The surface that this nanobody covered on 6,7-dimethyl-8-ribityllumazine synthase was made mostly of loops and the helices beside them. It mixed aromatic and aliphatic side chains with charged groups and stretches of exposed backbone.

Target sequence: MKEIKGNLNAKGVKLVLVVSRFNEFITKQLLEGAVDAYERLGGSKDDLTVVWVPGALEIPLVAKKYAAKEEVDAVVALGCVIRGATYHFEIVANQSASGLMKASLDTGKPIVNGVLTTDTIEQAMERAGTKAGNKGADAVMAAVELAALR

Starting nanobody: EVQLQASGGGLVQAGGSLRLSCAASGRTSSIVIYAWFRQAPGKEREFVTAIQRRNGSTSYTDSVKGRFTISRDNAKNTVYLEMNSLKPEDTAVYYCATQLDIGYGSGRGGDSGLYWGQGTQVTVSS

The predicted pose of the binder on its target:
């Protein structure tokens, strides 16, 4: 039996974080958690790129663009979509996630979904915290592990 | 697209109370979230509390839990912040903000993808 595992060592891992401005008071916290996790895993800010986009629907296009670059090892999407009064939330949440999956499969590069899609603000804030966990940090850890599997 | 008018700030002694209100006009049916932020002198603007228009779900920053209460009146498109047991550390300009339910290019409006009102000063003397 052959077993292949990635490690959680970010040294030399070139990571791109694509961050939406929509709900920036939350996505800013996701970004802080992502950067903190990356550095704690041995990553250097010199190997880290942050790209801001308007909203979650704009993330897949930009994520694909950067993932297609030979020098990029992985991409992490950071965003936050909170349910409103209409079906619009479901369109944004579903199409953003679908777009990221397609971009990752098309490029063969890790594109990890760190986009919060929640019914409530409280749920989003809980997942962007320091004590209850941070989805941005979790996404970076997954991206680093996957980058080691190339 | 949305205009926000905040009021109710003022000077109060520590332990006192104030009630802020923020009236929204314009595309108010698209509002998803009402929020209050504050900015103390020399500090970055920070999140205080928010309420969802749809279901009344709330979130509070830890330093105000149990002392501040956010509420909204959807018929009047108005959000309120009841501030009790005020401390000198609560001294700041308080801003109301809204998030709208829009699909693409949500970067219109102010910082953070939010539409911002003008601030109202709250000063808590010791």
């Amino acid at each position: 039996m052959k077993e292949i595992k990635g490690n959680l060592n970010a040294k030399g891992v070139k990571l791109v974080l694509v961050v939406s401005r929509f709900n920036e008071f939350i996505t800013k916290q996701l970004l802080e958690g992502a950067v903190d996790a990356y550095e704690r895993l041995g990553g250097s800010k010199d190997d880290l790129t942050v790209v801001w986009v308007p909203g979650a629907l704009e993330i897949p296009l930009v994520a694909k663009k950067y993932a297609a670059k030979e020098e990029v090892d992985a991409v992490v999407a950071l965003g936050c979509v909170i349910r409103g009064a209409t079906y619009h939330f479901e369109i944004v949440a579903n199409q953003s996630a679908s777009g990221l999956m397609k971009a990752s499969l098309d490029t063969g590069k890790p594109i990890v979904n760190g986009v919060l899609t929640t019914d409530t603000i409280e749920q989003a804030m809980e997942r962007a915290g320091t004590k209850a966990g941070n989805k941005g940090a979790d996404a970076v850890m997954a991206a680093v592990e996957l980058a080691a599997l190339r | 697209e949305v205009q926000l008018q905040a009021s109710g700030g003022g000077l109060v002694q520590a332990g006192g109370s104030l009630r802020l209100s923020c009236a929204a006009s314009g595309r108010t049916s698209s509002i998803v979230i009402y929020a209050w932020f504050r900015q103390a002198p020399g500090k970055e603007r920070e999140f205080v509390t928010a309420i969802q228009r749809r279901n009344g779900s709330t979130s509070y920053t830890d330093s105000v839990k149990g002392r501040f209460t956010i509420s909204r009146d959807n018929a009047k498109n108005t959000v309120y912040l009841e501030m009790n047991s005020l401390k000198p550390e609560d001294t700041a300009v308080y801003y109301c903000a809204t998030q709208l339910d829009i699909g693409y290019g949500s970067g219109r409006g102010g910082d953070s993808g939010l539409y911002w009102g003008q601030g109202t000063q709250v000063t808590v003397s010791s």

The structures were computed, and every outcome reflects the predicted quality of the interface, untested by experiment. Residues are numbered sequentially along each chain, not by an antibody scheme. Each mutant was compared with the baseline, the best design up to that point, and every swap was in the binder.

Incorporating Gly103→Phe in CDR3 was predicted to leave affinity about the same. The glycine had only grazed the target's His88, whereas the ring rested against the target's Leu57. The added hydrophobic contact brought no evident benefit, and the starting design remained the baseline.

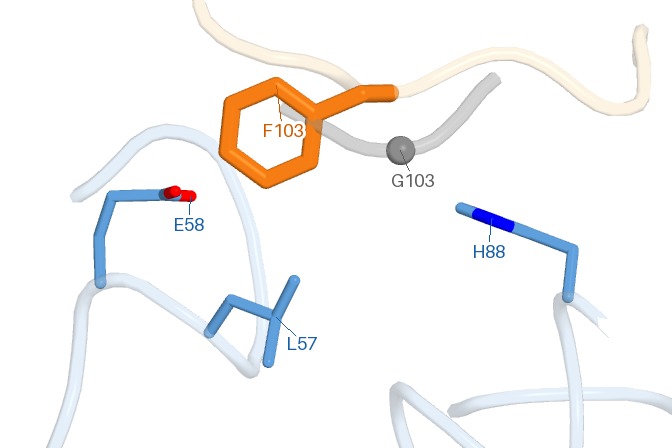
Gly103→Phe near the target's Leu57, Glu58 and His88, with the old residue in gray, the new one in orange and the target's residues in blue. Dashes in these pictures mark polar contacts in a single prediction; some don't hold up in repeat predictions, and the text doesn't count them.

With Ser59→Tyr in CDR2 and Tyr104→Leu and Gly105→Lys in CDR3, the modelled complex was likely tighter than the baseline's. Ser59 had hardly reached the target's Ile121, Glu122 and Met125, while tyrosine was long enough to lie against the latter two. Leu104 gave up the old ring's packing on the target's Leu57 and Glu58 and, in this model, just brushed its His88. Lys105 found no stable partner. The new packing at 59 was a plausible contributor, but it was not tested alone. All three swaps entered the baseline.

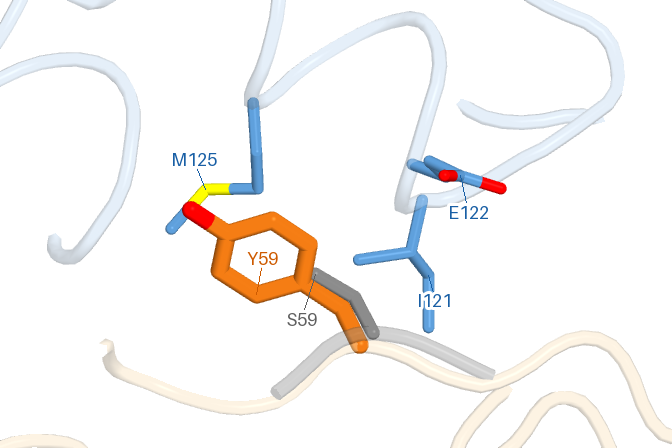
Ser59→Tyr beside the target's Ile121, Glu122 and Met125.

The thing to know about Leu114→Phe in CDR3 is that it strengthened the predicted interaction. Leucine had scarcely met the target's Phe25, but phenylalanine packed against it, joining the binder's framework residues Phe37 and Phe47. The broader ring probably completed an aromatic cluster. The binder's Asp101 also gained a hydrogen bond to the backbone of the target's Thr86. The swap was kept.

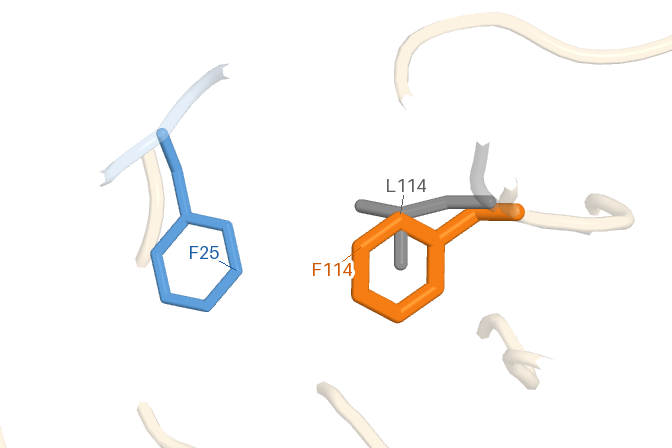
Leu114→Phe beside the target's Phe25.

Introducing Gln52→Ser in CDR2 reduced the predicted affinity. Glutamine had hydrogen-bonded to the backbone of the target's Asp119 and Ile121 while packing on Thr120 and Ile121. Serine, also polar but apparently too short, held no lasting contact. The binder's nearby Arg54 lost its own bond to the Asp119 backbone and its packing on the target's Arg83. Gln52 stayed.

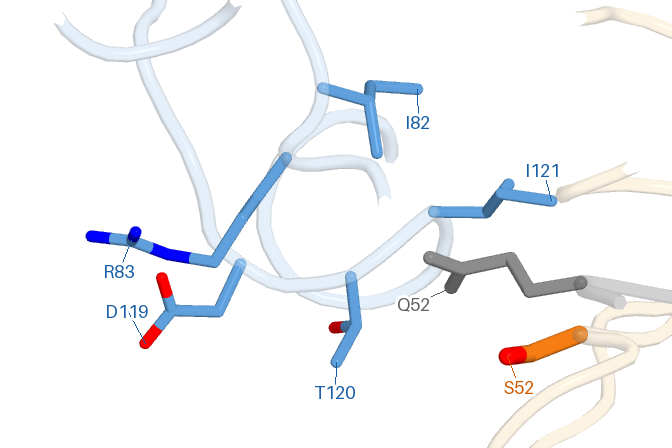
Gln52→Ser with the target's Arg83, Asp119, Thr120 and Ile121.

The complex bearing Ser112→Asn in CDR3 was predicted to be little different from the baseline's. Serine had made a backbone-to-backbone hydrogen bond with the target's Asn23 and a hydrogen bond to its Glu24. Asparagine simply leaned on Glu24, while the binder's Leu104 picked up the target's Ile91. These changes may have offset one another, and the baseline stood.

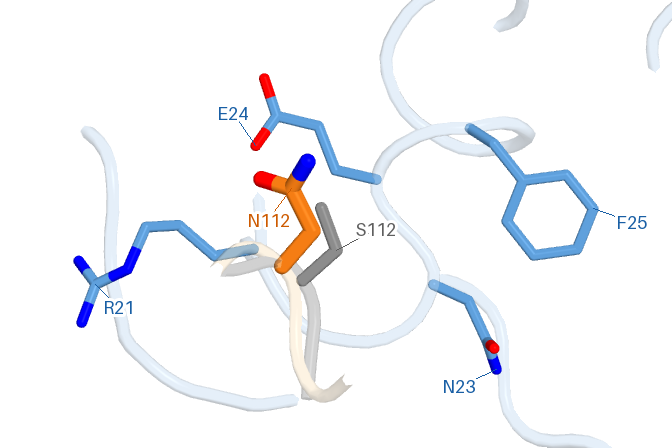
Ser112→Asn next to the target's Asn23, Glu24 and Phe25.

Combining Ala50→Tyr in CDR2 with Asp101→Asn and Ser112→Glu in CDR3 greatly weakened the predicted interaction. The mutant could not be placed reliably on the target, so its contacts were unknown. Tyrosine might have been too bulky where alanine skimmed the target's Ile121, asparagine might have disturbed the bonds to its Thr86, or glutamate might have been repelled by its Glu24. The causes could not be separated, and none of the swaps was kept.

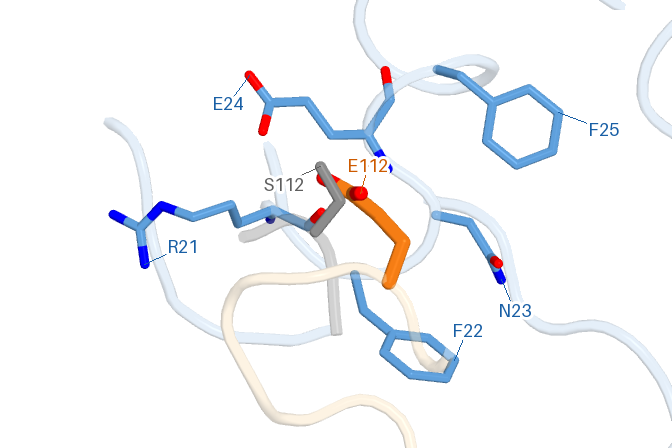
Ser112→Glu with the target's stretch from Arg21 to Phe25.

Incorporating Gln52→Ile was expected to cut affinity sharply. Isoleucine packed on the target's Gly84 and Ile121, but its side chain could not make glutamine's hydrogen bonds. The binder shifted, and its CDR1 residues Val32 and Ile33 left the target's Gly84 and Ile121 for Ala85. This suggested that the glutamine helped fix the whole pose, and the swap was discarded.

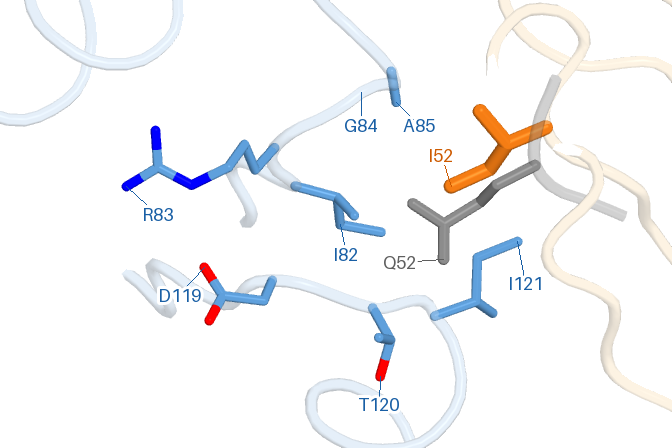
Gln52→Ile among the target's Gly84, Ala85, Asp119, Thr120 and Ile121.

With Ser106→Lys in CDR3, the modelled complex was likely about as tight as the baseline's. Serine had been at the fringe of the target's Pro54, and lysine made no persistent contact. A side chain left in solvent would be expected to matter little. The baseline was unchanged.

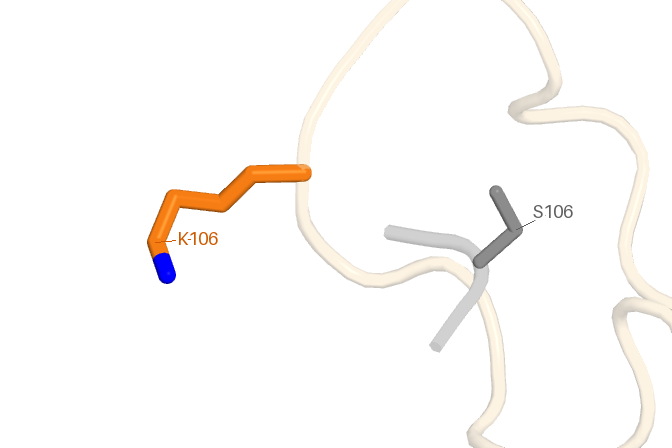
Ser106→Lys, with the old binder laid onto the new pose and no target residue near enough to draw.

Together, the CDR3 swaps Asp101→Tyr, Gly113→Lys and Phe114→Leu weakened the predicted interaction severely. No trustworthy binding arrangement emerged. The mutant had removed the carboxylate that met the target's Thr86, added a long side chain near its Phe22 and given up the ring against its Phe25. Only the change at 114 had been examined alone, in the opposite direction, so each swap's share was unclear. All were dropped.

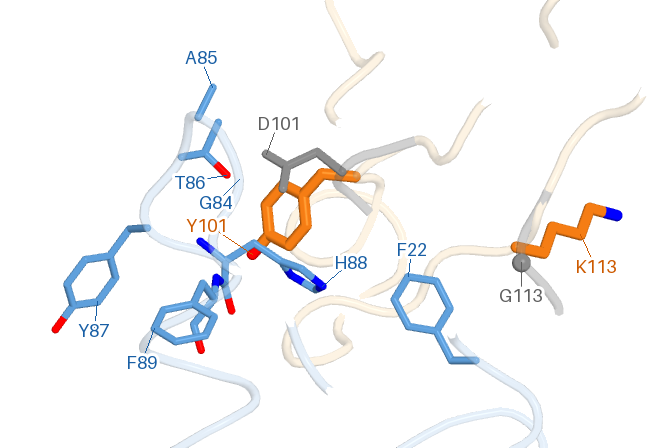
Asp101→Tyr and Gly113→Lys, laid onto the earlier design's pose, near the target's Phe22, Thr86 and His88.

Introducing Gln99→Trp in CDR3 lowered the predicted affinity by a wide margin. Glutamine had packed on the target's Phe22 and hydrogen-bonded to its Asn23. Tryptophan spread over Phe22, Asn23 and Glu24 but lacked that bond, and the binder's Asp101 lost its packing on the target's Thr86 and its bond to that residue's backbone. The large ring probably displaced the loop, which a new bond from the binder's Arg54 to the target's Gly84 backbone did not make up for. Gln99 was retained.

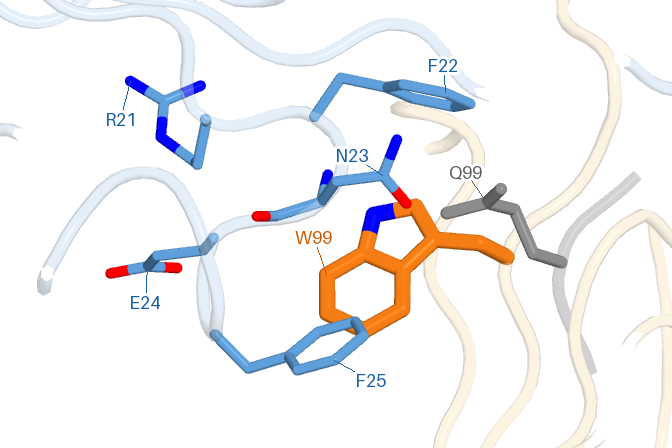
Gln99→Trp against the target's Phe22, Asn23 and Glu24.

The complex carrying Arg54→Asp in CDR2 plus Leu100→Val and Gly103→Trp in CDR3 was predicted to be looser than the baseline's. Arg54 sat near the target's Arg83, so an acid might have seemed a better match. Yet arginine had also packed on Arg83 and bonded to the target's Asp119 backbone, and the short aspartate did neither. Val100, like leucine, only skimmed the target's Phe22. Trp103 packed on the target's His88 and Ile91, while the binder's Asp101 lost its bond to the target's Thr86 backbone. No single swap could be blamed, and the baseline held.

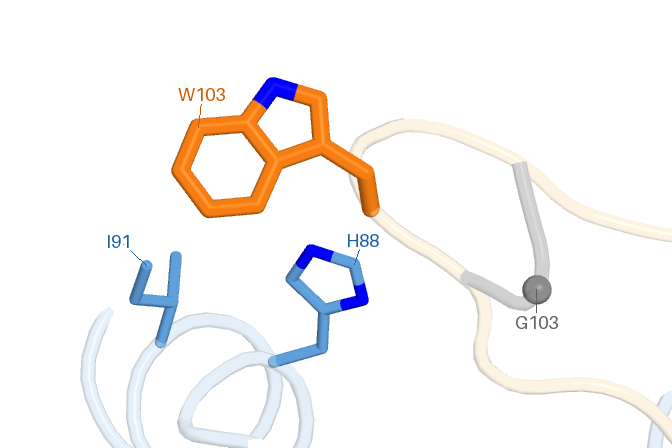
Gly103→Trp by the target's His88 and Ile91, with the old binder laid onto the new pose.

Taken alone, Lys105→Gly strengthened the predicted interaction. Lysine had made no stable contact, and the restored glycine only brushed the target's Phe22 and Pro54, so contacts did not explain the gain. Glycine may have allowed a CDR3 turn that side chains hinder. The lysine had apparently been carried along by its companion swaps, and Gly105 rejoined the baseline.

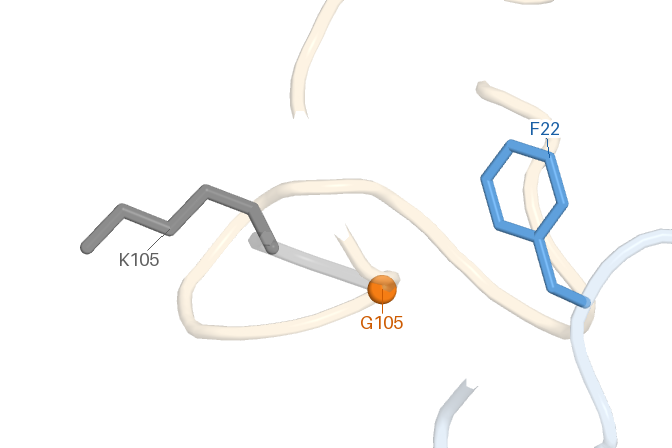
Lys105→Gly near the target's Phe22.

Incorporating Leu104→Tyr was predicted to reduce affinity. In this baseline, leucine packed on the target's Leu57 and Glu58. Tyrosine kept those contacts and reached the target's Val92 as well, so the contacts offered no clear reason for the decline. The smaller side chain may have fitted this loop shape more comfortably. Leu104 stayed.

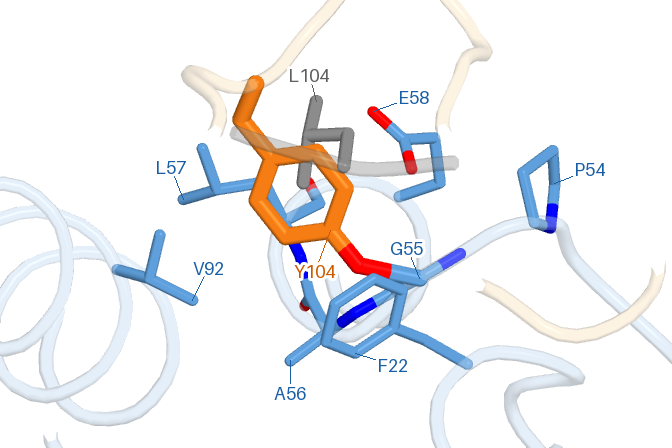
Leu104→Tyr beside the target's Leu57, Glu58 and Val92.

With Gln52→Arg, the modelled complex was likely looser than the baseline's. Arginine hydrogen-bonded to the backbone of the target's Arg83 instead of holding its Asp119 to Ile121 stretch. The binder's Arg54 again lost its bond to Asp119, and in CDR3 the backbone bond to the target's His88 passed from Gly103 to Leu104. As with serine and isoleucine, the replacement seemed to lack glutamine's combination of reach and bonding geometry, and it was rejected.

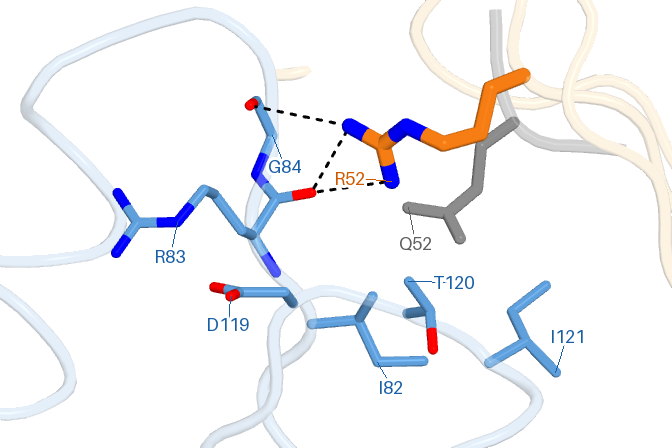
Gln52→Arg with the target's Arg83, Asp119, Thr120 and Ile121.

The thing to know about Gly105→Ser is that it weakened the predicted interaction. Serine lay lightly against the target's Pro54 and Gly55, as loosely as glycine had against Phe22 and Pro54. Since both a small and a long side chain fared worse than none, backbone freedom or limited room was a likelier explanation than any contact. Glycine remained.

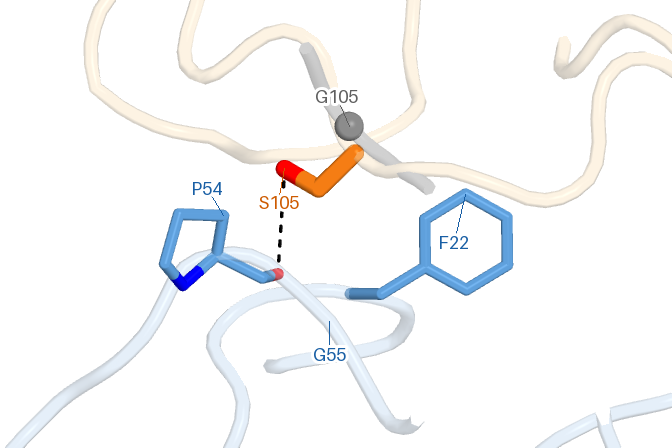
Gly105→Ser near the target's Phe22, Pro54 and Gly55.

Introducing Asn55→Asp in CDR2 with Ile102→Gly and Leu104→Tyr in CDR3 left the predicted affinity roughly unchanged. Asp55 lost a faint contact with the target's Thr120, and position 102 stayed marginal near the target's His88. Tyr104 left the target's Leu57 and Glu58 and merely grazed its Phe22. Tyrosine had been unfavorable alone, so its cost seemed to depend on context, perhaps on added flexibility at 102. The baseline was not replaced.

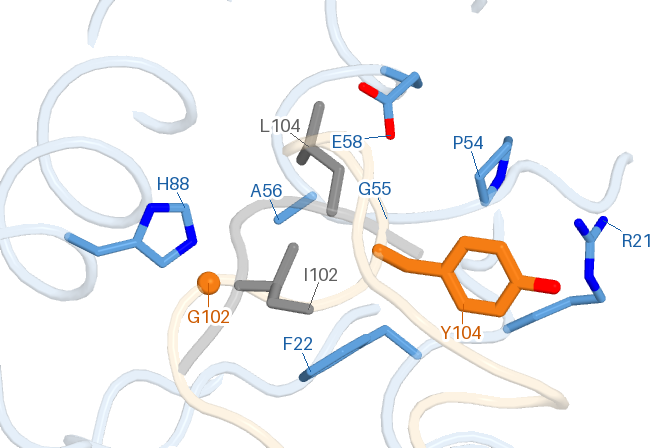
Leu104→Tyr and Ile102→Gly with the target's Phe22, Pro54, Glu58 and His88.

The complex bearing Gly113→Glu in CDR3 was predicted to be much looser than the baseline's. Where glycine had hardly met the target's Phe22, glutamate packed on Phe22 and Asn23 and hydrogen-bonded to the backbone from Phe22 to Glu24. However, the binder's Ser112 lost its bonds to Asn23 and Glu24, and its Tyr59 came off the target's Glu122. Forcing a charged side chain in near the acidic Glu24 probably cost more than the new contacts returned. The swap was discarded.

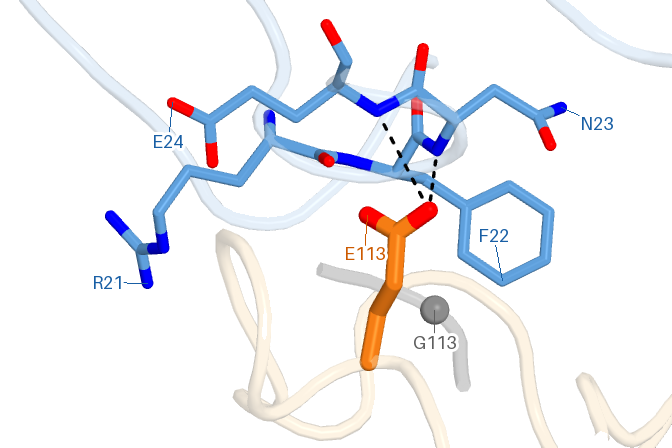
Gly113→Glu against the target's Phe22, Asn23 and Glu24.

The best design overall carried Ser59→Tyr, Tyr104→Leu and Leu114→Phe, with glycine restored at 105. Its interface was modelled with confidence, and its predicted binding was far better than the starting nanobody's.

Final nanobody: EVQLQASGGGLVQAGGSLRLSCAASGRTSSIVIYAWFRQAPGKEREFVTAIQRRNGSTYYTDSVKGRFTISRDNAKNTVYLEMNSLKPEDTAVYYCATQLDIGLGSGRGGDSGFYWGQGTQVTVSS

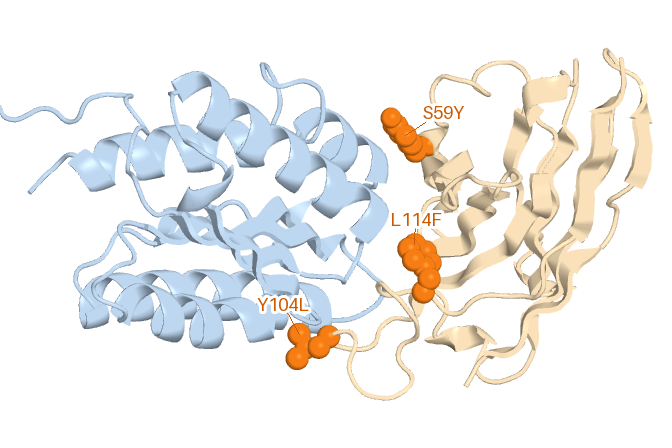
The whole final complex, with the target in pale blue, the binder in pale orange and the side chains that differ from the start as orange spheres.

The predictions favored aromatic packing around the target's Phe25 and Met125, supplied by the binder's Phe37, Phe47, Phe114 and Tyr59, although Tyr59 was never tested alone. They favored leucine at binder position 104, against the target's Leu57 and Glu58. The polar parts of the surface called for well-placed hydrogen bonds: from Gln52 to the target's Asp119 and Ile121 backbone, and from Gln99 to its Asn23. The binder's Arg54, bonded to the target's Gly84 and Asp119 backbone, and Asp101, bonded to its Thr86, also looked worth keeping, though both were changed only in combinations.

Glycine was preferred at binder positions 105 and 113, while the single swaps tried at 103, 106 and 112 made little difference. The predictions argued against replacing Gln52, putting a bulky ring at 99, or adding side chains that gain contacts at the expense of hydrogen bonds already in place.